We start with a 64-residue minibinder that sits against an 8-oxo-dGTP diphosphatase from Neptuniibacter, mostly by way of its second and third helices.

Here is the binder: QDFPYSKEEYDRRIEEFVEAVKNGEAHKIPRSEKEELGTFILAKYYDKDEYMREILELFIEVLQ

And here is the target: MPVHECVCFVLFSDNQVLLERREITDRFGDVALNIPGGHMEAGEKQRDTLLREVEEELGVIPISYDFLCDQPFVAQEAQLLHYYAVTEWAGEVLAQETAQVEWHSIESQLALSAADRAALHAMRKGLNNRSLAKADTLSH

Predicted structure:
Amino acid sequence: MPVHECVCFVLFSDNQVLLERREITDRFGDVALNIPGGHMEAGEKQRDTLLREVEEELGVIPISYDFLCDQPFVAQEAQLLHYYAVTEWAGEVLAQETAQVEWHSIESQLALSAADRAALHAMRKGLNNRSLAKADTLSH
Amino acid sequence: QDFPYSKEEYDRRIEEFVEAVKNGEAHKIPRSEKEELGTFILAKYYDKDEYMREILELFIEVLQ
Repeated sequence: MPVHECVCFVLFSDNQVLLERREITDRFGDVALNIPGGHMEAGEKQRDTLLREVEEELGVIPISYDFLCDQPFVAQEAQLLHYYAVTEWAGEVLAQETAQVEWHSIESQLALSAADRAALHAMRKGLNNRSLAKADTLSH
Repeated sequence: QDFPYSKEEYDRRIEEFVEAVKNGEAHKIPRSEKEELGTFILAKYYDKDEYMREILELFIEVLQ
């Protein structure tokens, strides 16, 4: 059974993250939101996929980005999701023809997949560590 | 990943899924629950348990 590799990207600005709204109706009424991403293509490294997919999906070019975490995920196929935080980019985020994207507070309680929730937890943890590192630098 | 249930609870839910498939009732389990159970199998059992790998393939077929 193949495990497909994907890159997912957490654009972060003003304590908000950019989520994709999927047109999926569950009989239990779940809101279909997810962190956007796409499949790695043959010969690509994760950085190559990140730059290509962010531009294709959102029309912007990442400037500042860092690896967050890897998460397994099962839907129509088994996937390994490589999550990246994107904190700076060139251009204005605009939904491409088929994507609907929305800004949500990183503090919001949202009906996300376990993988997406883990990635946002890693994002929140990374923000706290940057604050602690800054404070430590000032103390010497 | 953060899996909120115990391993025993996930194993029980996996068995319920297998039974639902045998009875033609897999559609009654929410898609999000099927994805979570399949993800748990991938994370916990992948390459460690041949029976659970077969069940993961069944989840993927159902999720098509």

Along the binder's second helix, E35, T39, L42 and A43 cover the target from P72 to A75, and T39 hydrogen bonds to the backbone of target V74. From the third helix, L56, E57, I60 and L63 lie over target M1, V74, A75, E77 and A78, while binder Y46 rests on target M1 and V3. At the binder's ends, Q1 and Q64 hydrogen bond to the target backbone at P72 and Q76, respectively. Every structure and binding effect here is computed, not measured.

We take one mutant at a time and compare it with the parent sequence, meaning the best design so far.

First comes T39L, and in terms of predicted binding it is a large step backward. Threonine lies against target P72 and F73 while bonding to the V74 backbone, whereas the leucine mutant cannot be placed with confidence. Losing the hydroxyl, adding bulk, or both could be responsible.

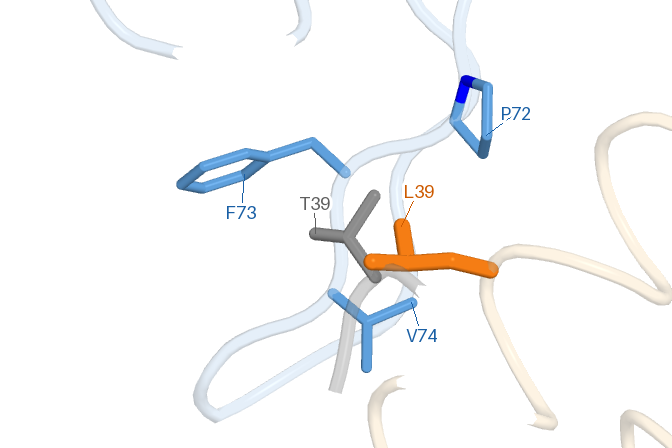
T39L beside target P72, F73 and V74, with the old side chain in gray, the new one in orange and target residues in blue. Here and below, any dashes link polar atoms that lie close in one sampled model; some don't hold up in repeat predictions, and the text doesn't count them.

Introducing L56F sharply decreases predicted affinity. The leucine nestles against target M1 and V74, and with phenylalanine no reliable binding arrangement emerges. Both are hydrophobic, so the trouble is probably the size and shape of the ring.

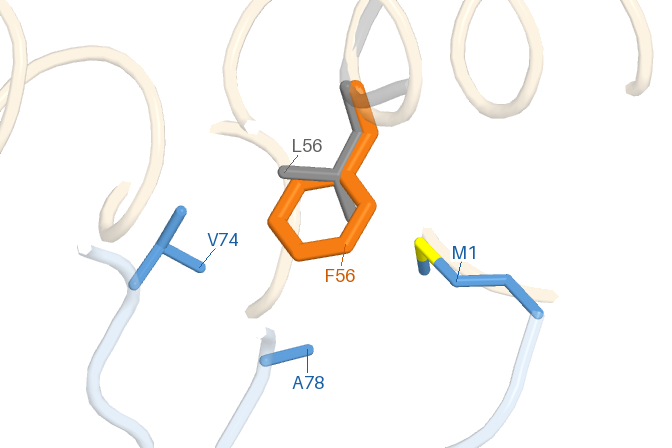
L56F laid onto the parent's pose, with target M1, V74 and A78.

As a result of I60Y, a great deal of computed affinity is lost. Isoleucine fits among target M1, V74, E77 and A78, but where the tyrosine mutant sits is uncertain. Presumably this niche cannot accommodate a large ring with a polar tip.

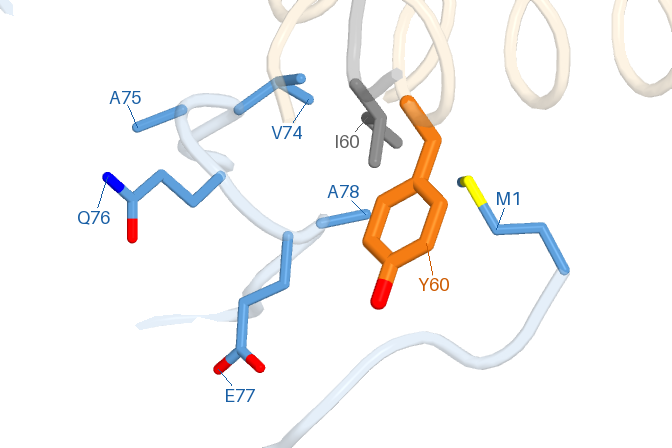
I60Y with target M1 and the stretch from V74 to A78.

S32Q likely leaves complex formation about where it was. Serine only grazes target D26, and glutamine only grazes target L112. One marginal contact replaces another, and we keep the serine.

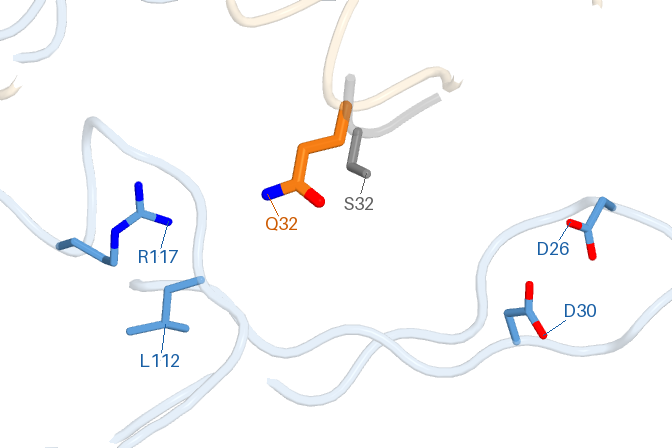
S32Q with target D26, D30, L112 and R117.

Should the binder carry E35D, its affinity is expected to fall. Glutamate rests against target A75, while the aspartate mutant has no dependable placement. The charge is the same and the side chain is one methylene shorter, which suggests that reach matters here.

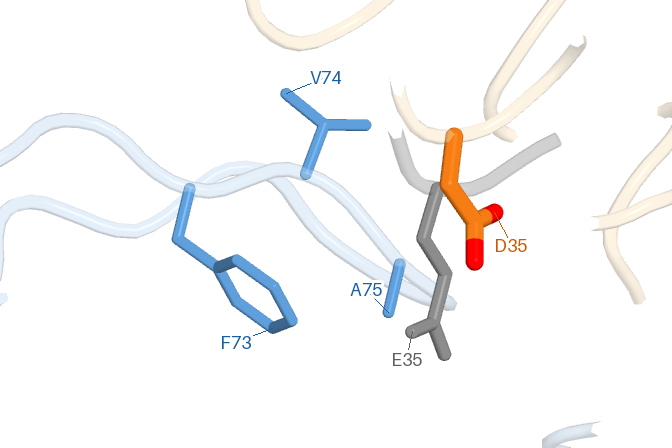
E35D beside target F73, V74 and A75.

The P4L mutant is predicted to bind far more tightly than the parent sequence. Proline, in the binder's N-terminal loop, makes no lasting contact, but leucine lies against target R117. Other binder residues engage too: the D2 backbone hydrogen bonds to R117, F3 meets target A114, and E36 forms a salt bridge with R117. Leucine plausibly covers the arginine's hydrocarbon stem, and removing proline may free the loop to settle on this target helix. We carry P4L forward.

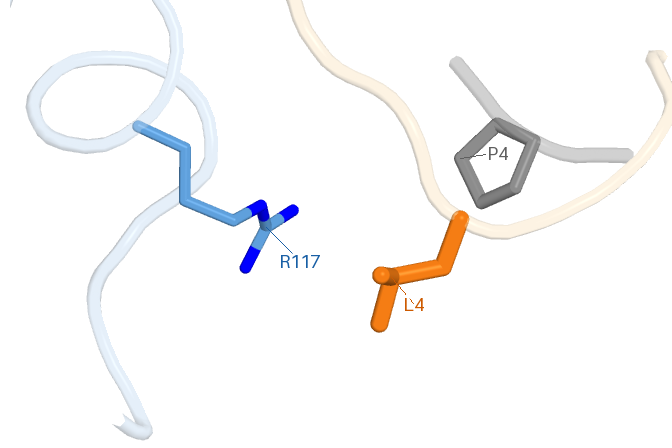
P4L next to target R117.

For modelled binding, Q64V is a large step back from this new parent sequence. The C-terminal glutamine hydrogen bonds to the backbone of target Q76, which valine merely brushes. A valine side chain cannot make that bond, so the end of the binder probably loses an anchor.

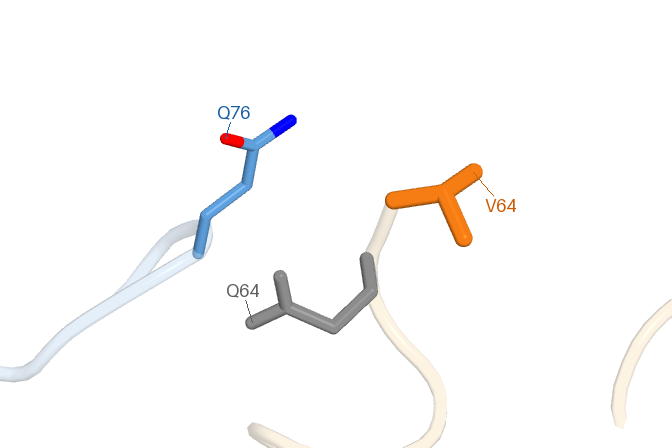
Q64V next to target Q76.

Putting E35Q into the binder lowers its predicted affinity. Glutamine keeps the contact with target A75, and binder L42 picks up target F73. However, binder P30 leaves target F28, and binder L56 and I60 both leave target V74. Glutamine is nearly the same size as glutamate, so we can suspect that the negative charge matters.

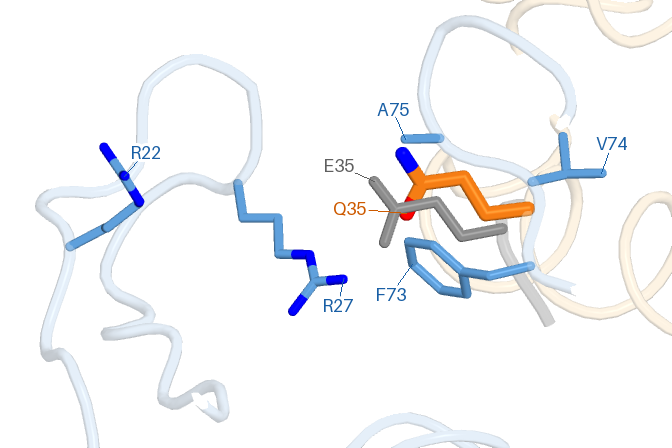
E35Q with target R22, R27, F73, V74 and A75.

With E35I, computed affinity is lost. Isoleucine touches target F73 as well as the original A75, while the backbone hydrogen bond from binder R31 to target D26 disappears. The added hydrophobic contact apparently does not make up for the carboxylate.

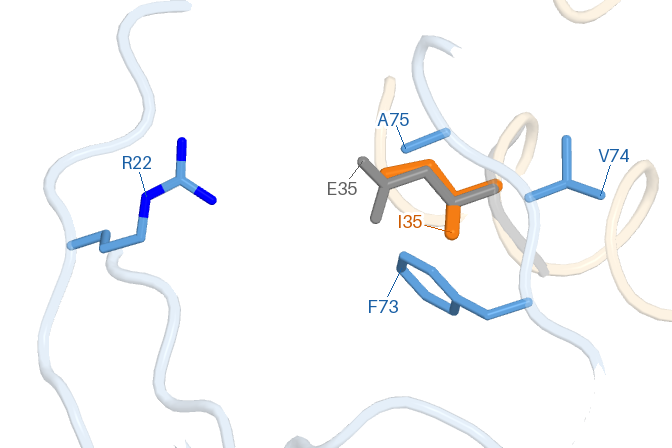
E35I among target R22, F73, V74 and A75.

E35H likely disfavors complex formation, and strongly. Histidine stays on target A75 and even adds a hydrogen bond to the V74 backbone. Yet binder I60 comes off target V74, and binder L63 off target A75. The ring may make its own bond at the expense of the third helix's fit.

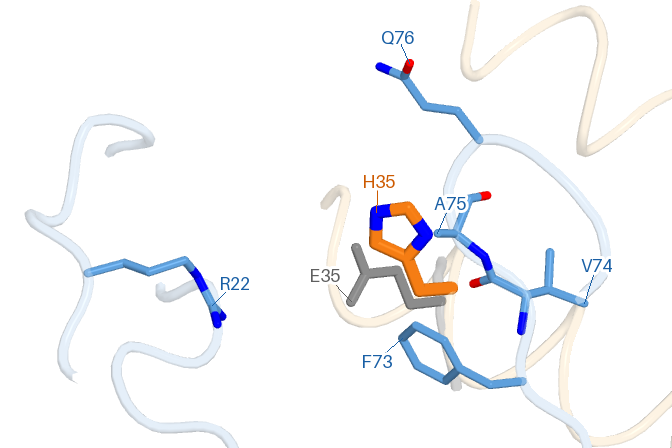
E35H with target R22 and the stretch from F73 to Q76.

If the binder carries E35V, we expect its affinity to drop. Like isoleucine, valine keeps target A75 and adds F73, this time with no contact lost elsewhere. These contacts alone do not explain the drop, though it fits a preference for a long, acidic side chain.

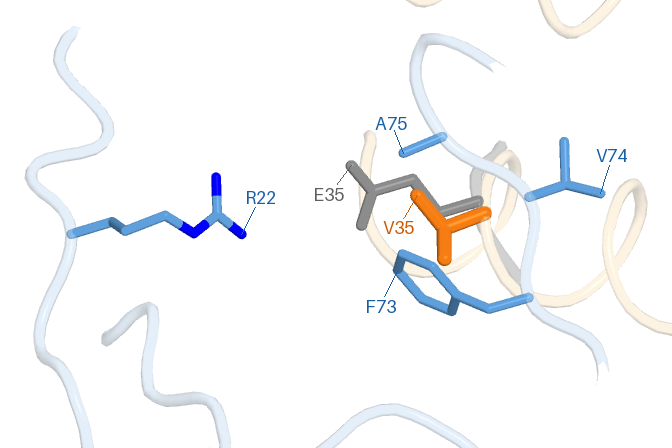
E35V beside target R22, F73, V74 and A75.

The I60K mutant is modelled as binding far less tightly than the parent sequence. Isoleucine's seat among target M1, V74, E77 and A78 gives way to a complex with no trustworthy geometry. Although E77 is acidic, the rest of this niche is nonpolar, and burying a charge there is probably costly.

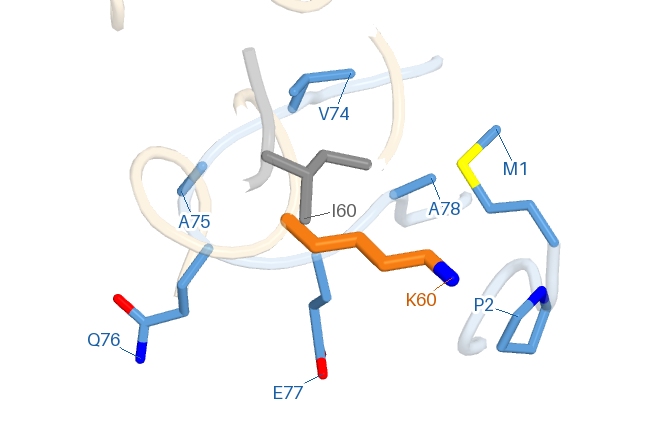
I60K laid onto the parent's pose, with target M1, P2 and V74 through A78.

In terms of predicted binding, E36K is a step backward. Glutamate, on the second helix, pairs with target R117, whereas lysine finds no steady partner. Binder D2 loses its backbone bond to R117, L4 leaves that arginine, and F3 leaves target A114. New contacts from binder Q1 and T39 do not compensate. A positive charge beside the arginine may well unsettle the whole patch.

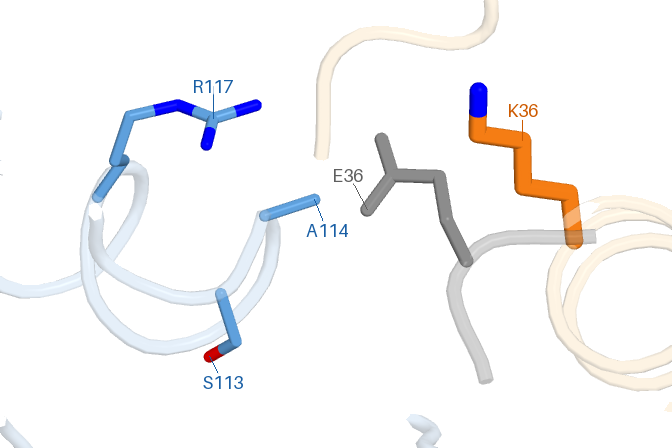
E36K with target S113, A114 and R117.

Introducing L63Y leaves predicted affinity essentially unchanged. Leucine touches target A75, and tyrosine extends to Q76 as well, while binder E35 gains target F73. Against that, binder L42 leaves target A78, and binder Q64 loses its bond to the Q76 backbone. Gains and losses seem to cancel, and the leucine stays.

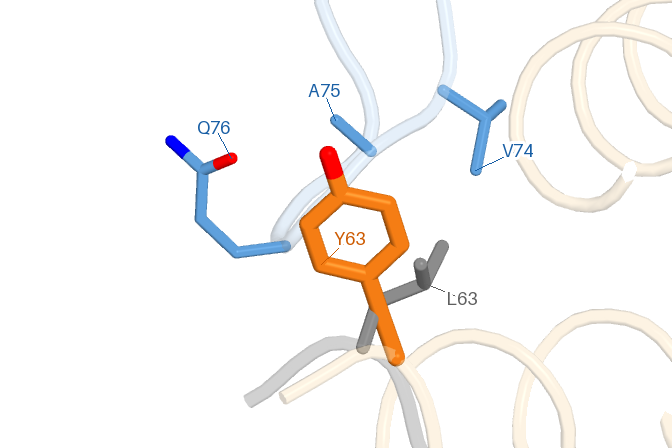
L63Y beside target V74, A75 and Q76.

As a result of S32L, computed affinity is gained. In the parent sequence, this second-helix serine has no stable contact, while leucine reaches target I24, D30 and A32. Binder I60 slips off target V74, but the new, largely nonpolar packing appears to outweigh that. Recall that polar glutamine, tried before P4L, brings no such gain. S32L joins P4L in the parent sequence.

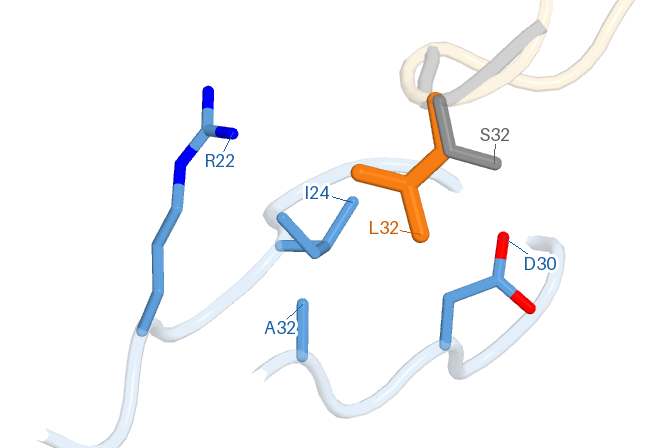
S32L among target R22, I24, D30 and A32.

K28L likely has little effect on complex formation. Lysine, in the loop before the second helix, skims target R27 and F28. Leucine skims only F28, and binder A43 gains contact with target P72. The positive charge looks dispensable, but with nothing gained overall we keep the lysine.

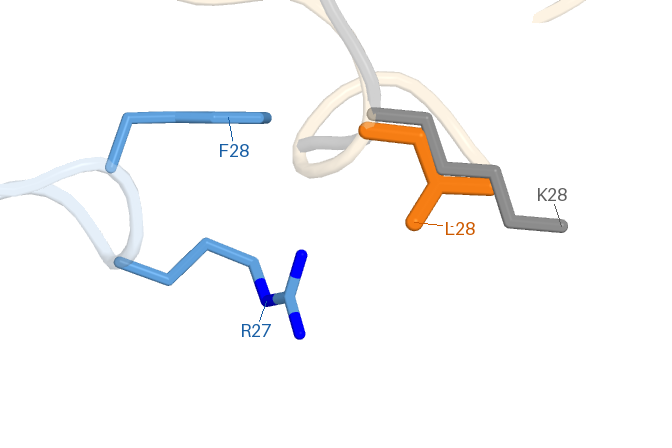
K28L near target R27 and F28.

Should the binder carry K28D, its affinity is predicted to fall steeply. Aspartate gives up lysine's faint contacts with target R27 and F28. Elsewhere, binder D2 loses its packing and salt bridge with target R117, and binder Q1 its bond to target P72, although binder T39 and I60 gain packing. Since leucine is tolerated, the aspartate itself is the likelier problem, perhaps through a change in the loop. The local contacts do not tell us why.

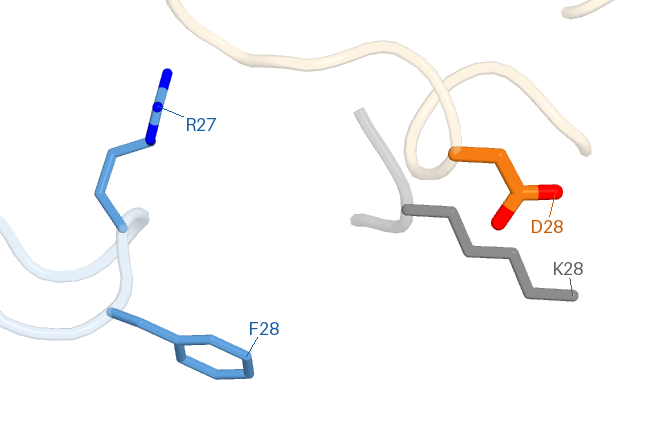
K28D near target R27 and F28.

The F59L mutant is computed to bind more tightly than the parent sequence. Neither residue at this third-helix position keeps contact with the target. Next door, binder I60 regains target V74, while binder Q1 loses its bond to the target P72 backbone. The effect is presumably indirect, with the smaller side chain letting the helix seat better. We keep F59L.

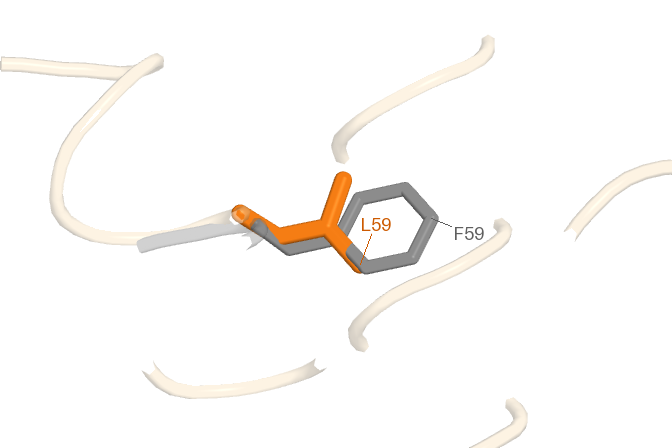
F59L, with no target residue close enough to be drawn.

That brings us to the best design overall, P4L/S32L/F59L, which has a confidently modelled interface and is predicted to bind far better than the starting design.

Its sequence is: QDFLYSKEEYDRRIEEFVEAVKNGEAHKIPRLEKEELGTFILAKYYDKDEYMREILELLIEVLQ

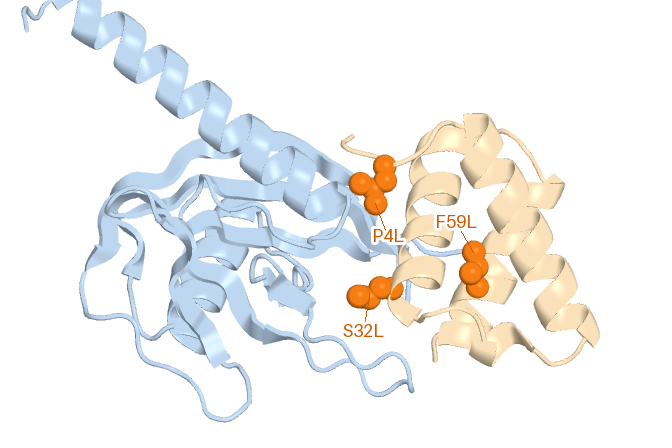
The whole final complex, with the target in pale blue, the binder in pale orange and the side chains of P4L/S32L/F59L as orange spheres.

So what does this target want from a binder? At the center, over target M1 and P72 through A78, the predictions favor aliphatic side chains such as binder L42, L56 and I60. They also favor polar groups that reach the target backbone, with binder T39 bonding to V74 and Q64 to Q76. At binder position 35, glutamate beats every alternative tried. In the final complex it lies on target A75 and forms a salt bridge with target R22, which may explain why both length and charge count.

Around that center, the predictions favor surrounding target R117 with a leucine at binder position 4 and the acidic D2 and E36. They favor another leucine at binder position 32, against target I24 and A32, and leucine over phenylalanine at binder position 59, just off the interface.

And they disfavor aromatic rings at binder positions 56 and 60, lysine at 36 or 60, aspartate at 28, and trading the hydrogen-bonding side chains at 39 and 64 for aliphatic ones. On this surface, the predicted gains come from leaving the central contact residues in place and improving the fit around them.